# Shaping a minibinder for a DUF3145 domain protein

The binder covers a mostly helical patch on a DUF3145 domain-containing protein from Actinomycetes, where nonpolar side chains lie among histidines, charged residues and neighbouring loops. It is a 94-residue minibinder that meets this surface with its first and third helices. All structures and outcomes here are predicted by computer, and none has been measured.

Target sequence: MVAMSPTARELSSGSSSFAVPGKLAVLACPPALCPHLEFTVSGVLSSPVSLTWTAQPGMPGFLFAGLEWRASPATAGRVASALRRLGHVTFETVEGPSPGCDAERYSYTPELGLHRAAIAANGDVVVGEAALRALLERGEARETLSRGLHRLLGTAWDDVLEPLRRGAHGAPVTWLRRTG

Starting binder: SKKLEKEMKKLNKKYLKKMIKSLKAILKGDEKSLELLGISSDLSKEEKKKALKELKKIILDSSPDQLEDGKEEFKKYTPKEYEEVMKLLDKLKN

The predicted pose of the binder on its target:
């Protein structure tokens, strides 16, 4: 069948030849949720994850941890979806490019929700032509052009997350070795 | 894959034991327990009470979905820990 079933594609794309790098920065996690977070991520990655939790200076009382992996494309999106369900964790996850798909970053705070963006090789957020055209076609009755551009760029997320990213600087990062 | 299954079983048991420890600390609520939960000893009595209430809310919000996701494996491989977690959660709701 031209459109292989999703299950069949998942089986064939489970080959290590399609592995891409991925990263998770848990920027602020309540201590009570650290076991839930490790359990959730372990399930998504199908591999045991034990994180090194350290104090987040940018948000006293909260903890941060870093994790890196290599896994099939779309894994960062699945991590983001699963961690969003916890609802009380601030995090970012980034996945490198794959065939037909740019590198992506998912940024989440409980207050702002999820922001997804394509990422250029230098780390810049990329805004697609269709999104820009849609913004221009809506006009300014609902939001100003400036507000629309900031929303597409994720400016609010960057403002909240930057102190937390700085607080994580130099912290230990867990590297997930491939099992099997 | 038997090696991976063994590692995931060990992970499940570790997770449930951490949950038990956290739930017992929330239920007990004394100074030692608050420190285990990451609640600063420098906070006022009212601030500690509020922080503990928020942790209780967070754990009750998140735990049912997480435990349901792993329910069959927990019952099969770690039934004692699973039953203890469910018992403690029930106490926390009341």
């Amino acid at each position: 069948m031209v459109a292989m079933s999703p299950t069949a594609r998942e089986l064939s794309s489970g080959s290590s030849s399609f592995a891409v790098p991925g990263k998770l920065a848990v920027l602020a996690c309540p201590p009570a949720l650290c076991p839930h977070l490790e359990f959730t991520v372990s399930g998504v990655l199908s591999s045991p994850v034990s994180l090194t939790w350290t104090a987040q200076p940018g948000m006293p009382g909260f903890l941060f941890a870093g994790l890196e992996w290599r896994a099939s494309p779309a894994t960062a999106g699945r991590v983001a979806s699963a961690l969003r369900r916890l609802g009380h964790v601030t995090f970012e996850t980034v996945e490198g490019p794959s065939p037909g798909c740019d590198a992506e970053r998912y940024s989440y705070t409980p207050e702002l929700g999820l922001h997804r963006a394509a990422i250029a090789a230098n780390g810049d957020v990329v805004v697609g032509e269709a999104a820009l055209r849609a913004l221009l076609e809506r006009g300014e009755a609902r939001e100003t052009l400036s507000r629309g551009l900031h929303r597409l760029l994720g400016t609010a997320w960057d403002d909240v997350l930057e102190p937390l990213r700085r607080g994580a600087h130099g912290a230990p990062v867990t590297w997930l070795r491939r099992t099997g | 894959s038997k090696k991976l299954e063994k590692e995931m079983k060990k992970l499940n048991k570790k997770y449930l034991k951490k949950m038990i420890k956290s739930l017992k600390a929330i239920l007990k609520g004394d100074e030692k327990s608050l420190e285990l939960l990451g609640i600063s000893s420098d906070l006022s009595k009212e601030e500690k009470k509020k922080a503990l209430k928020e942790l209780k809310k967070i754990i009750l919000d998140s735990s049912p979905d997480q435990l349901e996701d792993g329910k069959e494996e927990f019952k099969k491989y770690t039934p004692k820990e699973y039953e203890e977690v469910m018992k403690l959660l029930d106490k926390l709701k009341n």

Each candidate makes one swap in the template, the best binder so far. A swap is carried forward only if it improves on the template.

## Candidate 1

Problem: What follows from swapping S to A at position 62, in binder helix 3?

Solution: The swap is predicted to strengthen binding and enters the template. Serine hydrogen-bonds to the backbone of target L86, whereas alanine only grazes target L33, H36 and L86. A small nonpolar group may suit these leucines better than a hydroxyl does.

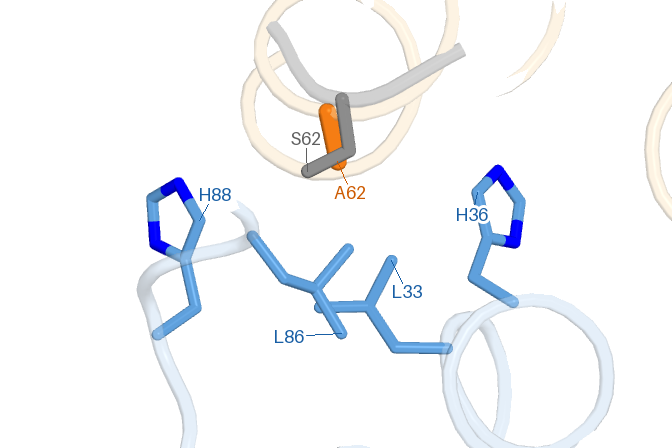
S to A at position 62 beside target L33, H36, L86 and H88, with the old side chain gray, the new one orange and target residues blue. Throughout, dashed lines are the polar contacts of just the one model drawn; the discussion ignores those that don't recur across predictions.

## Candidate 2

Problem: How does L to W at position 4, in binder helix 1, fare?

Solution: It scores about level with the template, which stays. Leucine rests against target P48, but tryptophan finds no lasting partner, and binder M8 loses target S42, S47 and P48. These contacts seem to count for little.

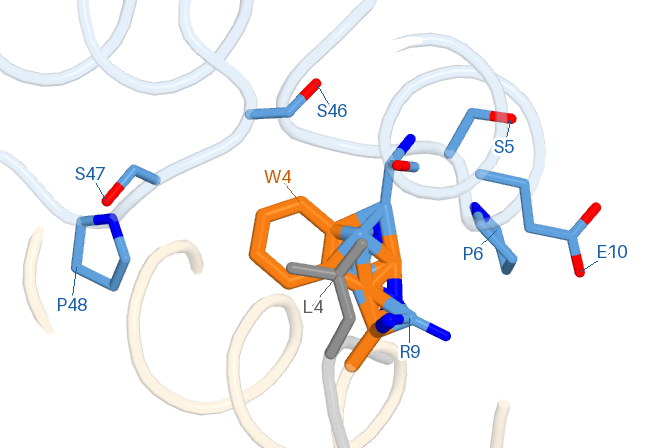
L to W at position 4 near target S46, S47 and P48, with the old binder laid onto the new pose.

## Candidate 3

Problem: What does F to I at position 74, in binder helix 3, do?

Solution: This candidate is expected to be a much weaker binder and is dropped. Phenylalanine lies against target F39; with isoleucine, the binder cannot be placed reliably. The pairing of two aromatic rings may anchor the interface.

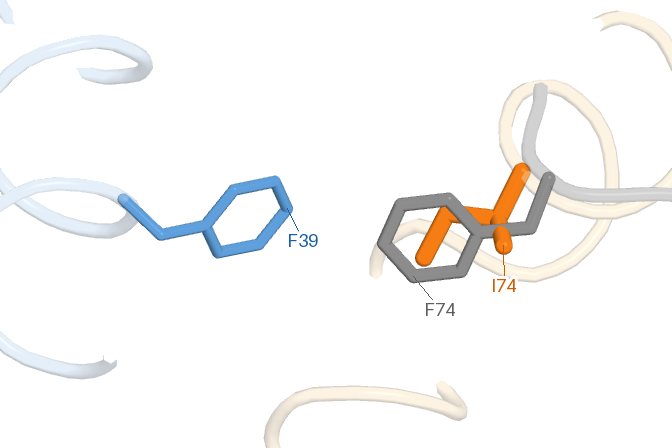
F to I at position 74 beside target F39, with the variant laid onto the template's pose.

## Candidate 4

Problem: Where does D to Q at position 61, in binder helix 3, rank?

Solution: It scores far below the template and is set aside. Both side chains hydrogen-bond to target H88. Elsewhere, binder D65 loses its salt bridge to target R85, and binder Y15 gains a hydrogen bond to target H36. The missing negative charge may matter, but the contacts hardly explain so large a fall.

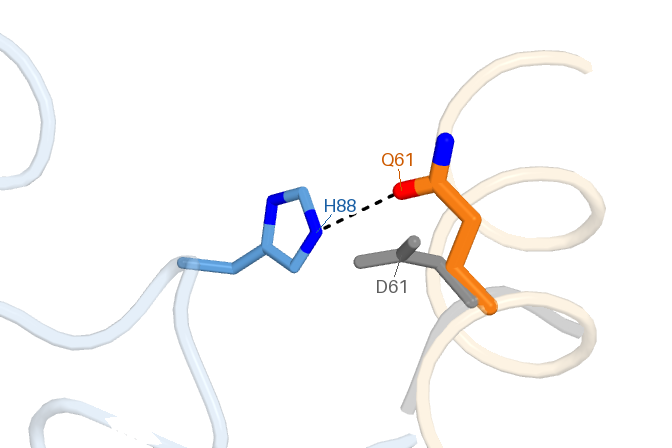
D to Q at position 61 beside target H88.

## Candidate 5

Problem: What happens with D to H at position 61?

Solution: Histidine underperforms in silico, so aspartate stays. The hydrogen bond to target H88 gives way to a glancing contact with target R85, and binder D65 again loses its salt bridge. A largely neutral ring is probably a poor substitute for a carboxylate here.

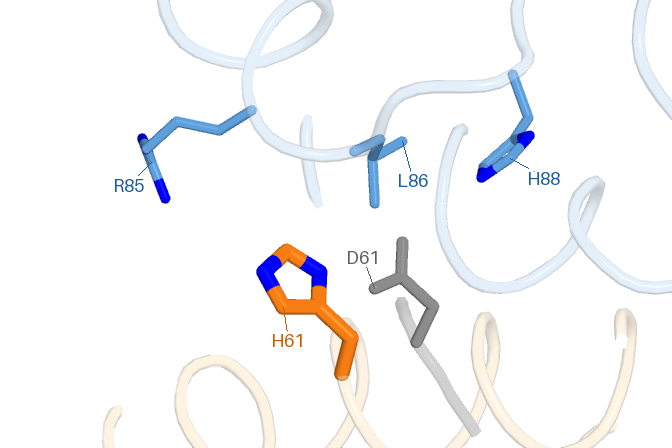
D to H at position 61 near target R85, L86 and H88.

## Candidate 6

Problem: How does G to L at position 70, in binder helix 3, compare with the template?

Solution: It is predicted to weaken binding and is not kept. Glycine scarcely reaches target F39. Leucine presses against it, as binder L11 now does, while binder M8 loses target S42, S47 and P48. The added bulk may shift how the binder sits.

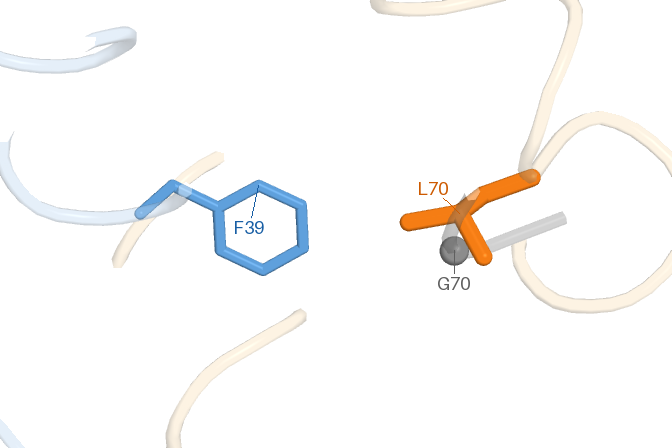
G to L at position 70 beside target F39.

## Candidate 7

Problem: What is the effect of K to L at position 18, in binder helix 1?

Solution: Predicted binding is essentially unchanged, and lysine stays. Leucine keeps the contact with target P35 but gives up the salt bridge to target E38, suggesting that this charge pair is dispensable.

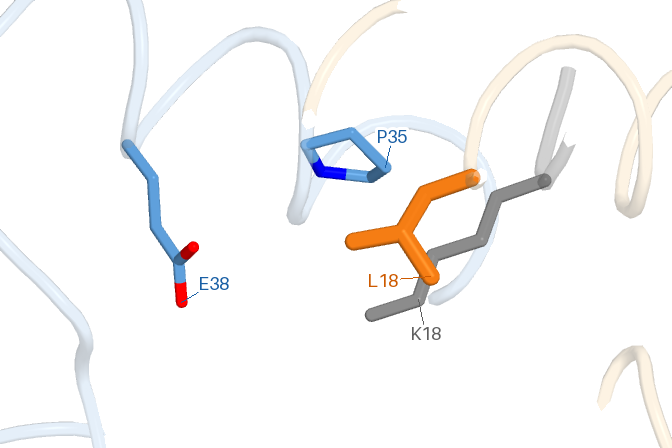
K to L at position 18 beside target P35 and E38.

## Candidate 8

Problem: What comes of I to R at position 58, in binder helix 3?

Solution: The candidate underperforms by a wide margin in silico and is discarded. Isoleucine nestles against target L33 and H88, while the arginine variant has no dependable bound arrangement. A long, charged side chain probably fits badly where a compact nonpolar one meets the target.

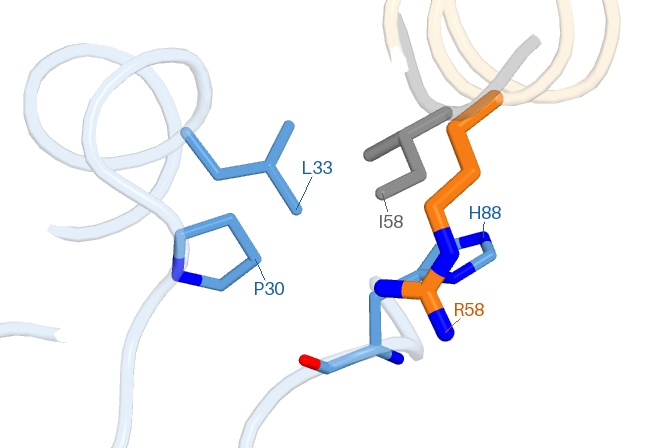
I to R at position 58 near target P30, L33 and H88, with the variant laid onto the template's pose.

## Candidate 9

Problem: How does the binder respond to Y to W at position 15, in helix 1?

Solution: A weaker binder is expected, so tyrosine remains. Both rings cover target P35, H36 and F39, so their own contacts do not explain the difference. The larger indole may fit this surface less comfortably.

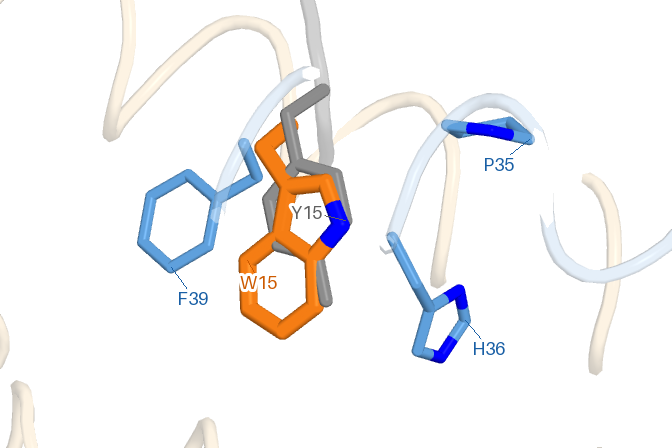
Y to W at position 15 beside target P35, H36 and F39.

## Candidate 10

Problem: Where does K to Y at position 14, in binder helix 1, land?

Solution: It scores below the template and is left behind. Either residue just brushes target S50, and binder Q66 gains a hydrogen bond to the backbone of target H36. The swap removes a positive charge, but the contacts offer no clear cause.

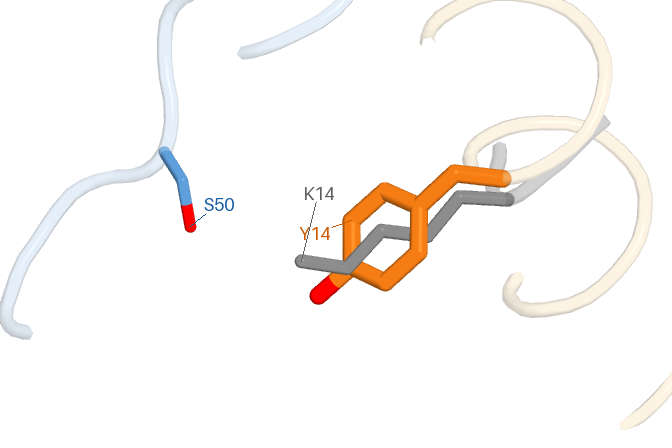
K to Y at position 14 beside target S50.

## Candidate 11

Problem: What results from A to K at position 62, in binder helix 3?

Solution: The swap is predicted to weaken binding greatly, and alanine stays. Where alanine makes only light contact, lysine lies against target L33, L86 and H88 and hydrogen-bonds to the L86 backbone. However, binder M8, D65 and Q66 lose target P48, R85 and L86, respectively. Since alanine also beats serine, this site appears to favor a small nonpolar residue over that hydrogen bond.

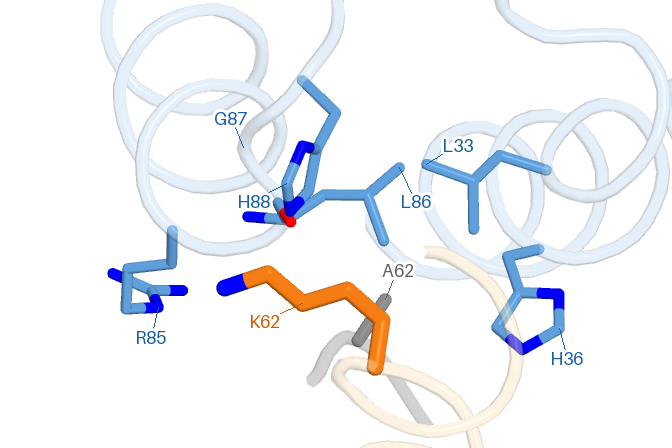
A to K at position 62 among target L33, H36, R85, L86 and H88.

## Candidate 12

Problem: How does D to S at position 61, in binder helix 3, turn out?

Solution: Serine underperforms in silico and is not adopted. It preserves the hydrogen bond to target H88, as glutamine does. All three replacements remove the negative charge and all do worse, which suggests that the charge matters beyond the bond itself.

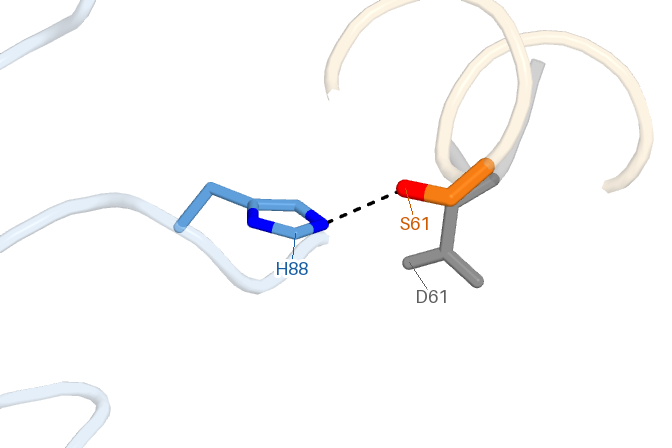
D to S at position 61 beside target H88.

## Candidate 13

Problem: What does Q to V at position 66, in binder helix 3, bring?

Solution: This candidate outperforms the template in silico and replaces it. Valine retains glutamine's contacts with target H36 and F39, while giving up target L86 and a hydrogen bond to target T40. Binder I58 and A62 settle against target P30 and L33, respectively. A compact nonpolar side chain may let the helix seat better.

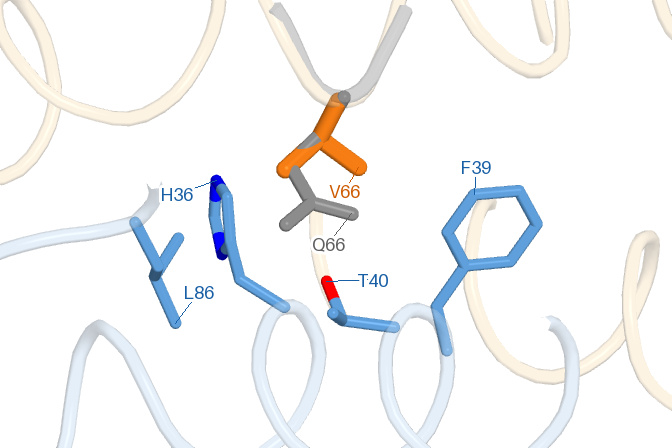
Q to V at position 66 among target H36, F39, T40 and L86.

## Candidate 14

Problem: How does N to K at position 12, in binder helix 1, perform?

Solution: It roughly ties with the template in silico, so asparagine stays. Both residues lean on target F39. Gains elsewhere, such as a hydrogen bond from binder Y15 to target H36, may offset losses that include the salt bridge from binder K18 to target E38.

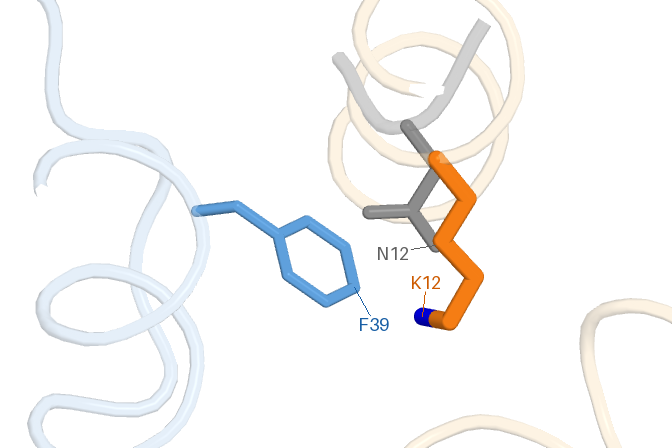
N to K at position 12 beside target F39.

## Candidate 15

Problem: What is the outcome of D to Q at position 65, in binder helix 3?

Solution: Binding is expected to be about the same, and the template stands. Aspartate's salt bridge with target R85 becomes simple side-chain packing. Loss of this bridge is therefore unlikely to explain the earlier setbacks by itself.

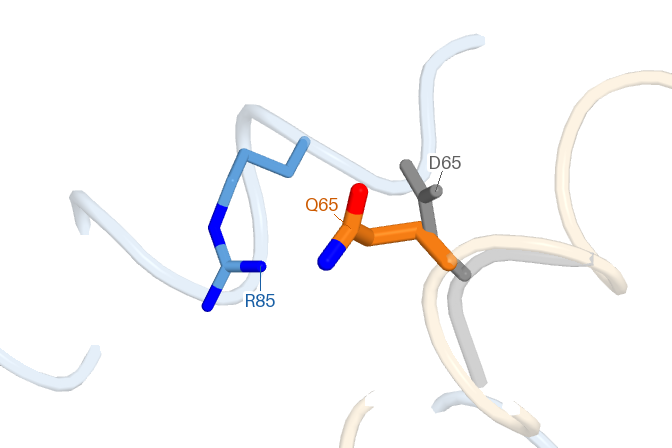
D to Q at position 65 beside target R85.

## Candidate 16

Problem: How does S to I at position 22, in binder helix 1, fare?

Solution: The candidate is expected to be a stronger binder and becomes the template. Serine has no consistent partner, whereas isoleucine reaches target A32 and P35. Binder M19 and L55 also gain contact with target P35 and A32, respectively, although binder I59 loses target H36. Covering this nonpolar patch plausibly accounts for the gain.

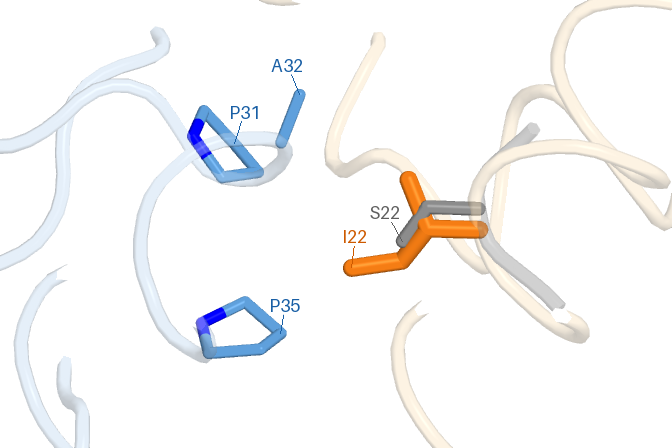
S to I at position 22 near target P31, A32 and P35.

## The final template

Candidate 16 is the best overall, combining S to I at position 22, S to A at position 62 and Q to V at position 66. It scores far above the start, and its interface is predicted with confidence.

Final binder: SKKLEKEMKKLNKKYLKKMIKILKAILKGDEKSLELLGISSDLSKEEKKKALKELKKIILDASPDVLEDGKEEFKKYTPKEYEEVMKLLDKLKN

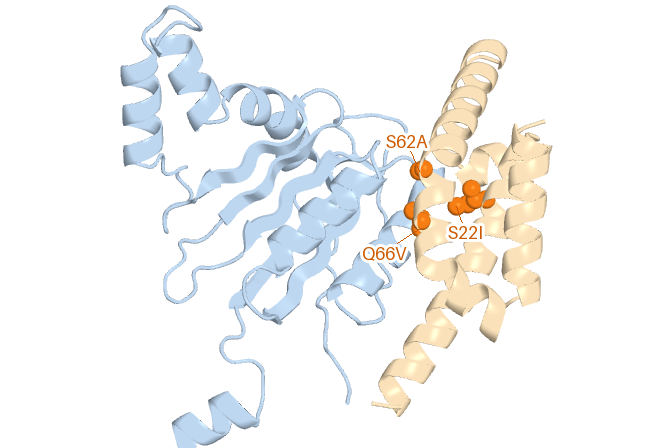
The final complex, with the target pale blue, the binder pale orange and side chains that differ from the start as orange spheres.

## What this target wants

The predictions favor nonpolar cover for the target helix bearing A32, L33, P35, H36 and F39. On the binder, that means aromatic Y15 and F74, branched I22, I58 and V66, and a small A62. They also favor acidic binder D61 beside target H88. The salt bridges from binder K18 and D65 appear replaceable, and the swaps at positions 4 and 12 make little difference.

The predictions argue against long, positively charged residues at binder positions 58 and 62, extra bulk at 15 and 70, tyrosine at 14, and removing the ring at 74 or the charge at 61. A well-fitting side chain appears to matter more than added contacts alone.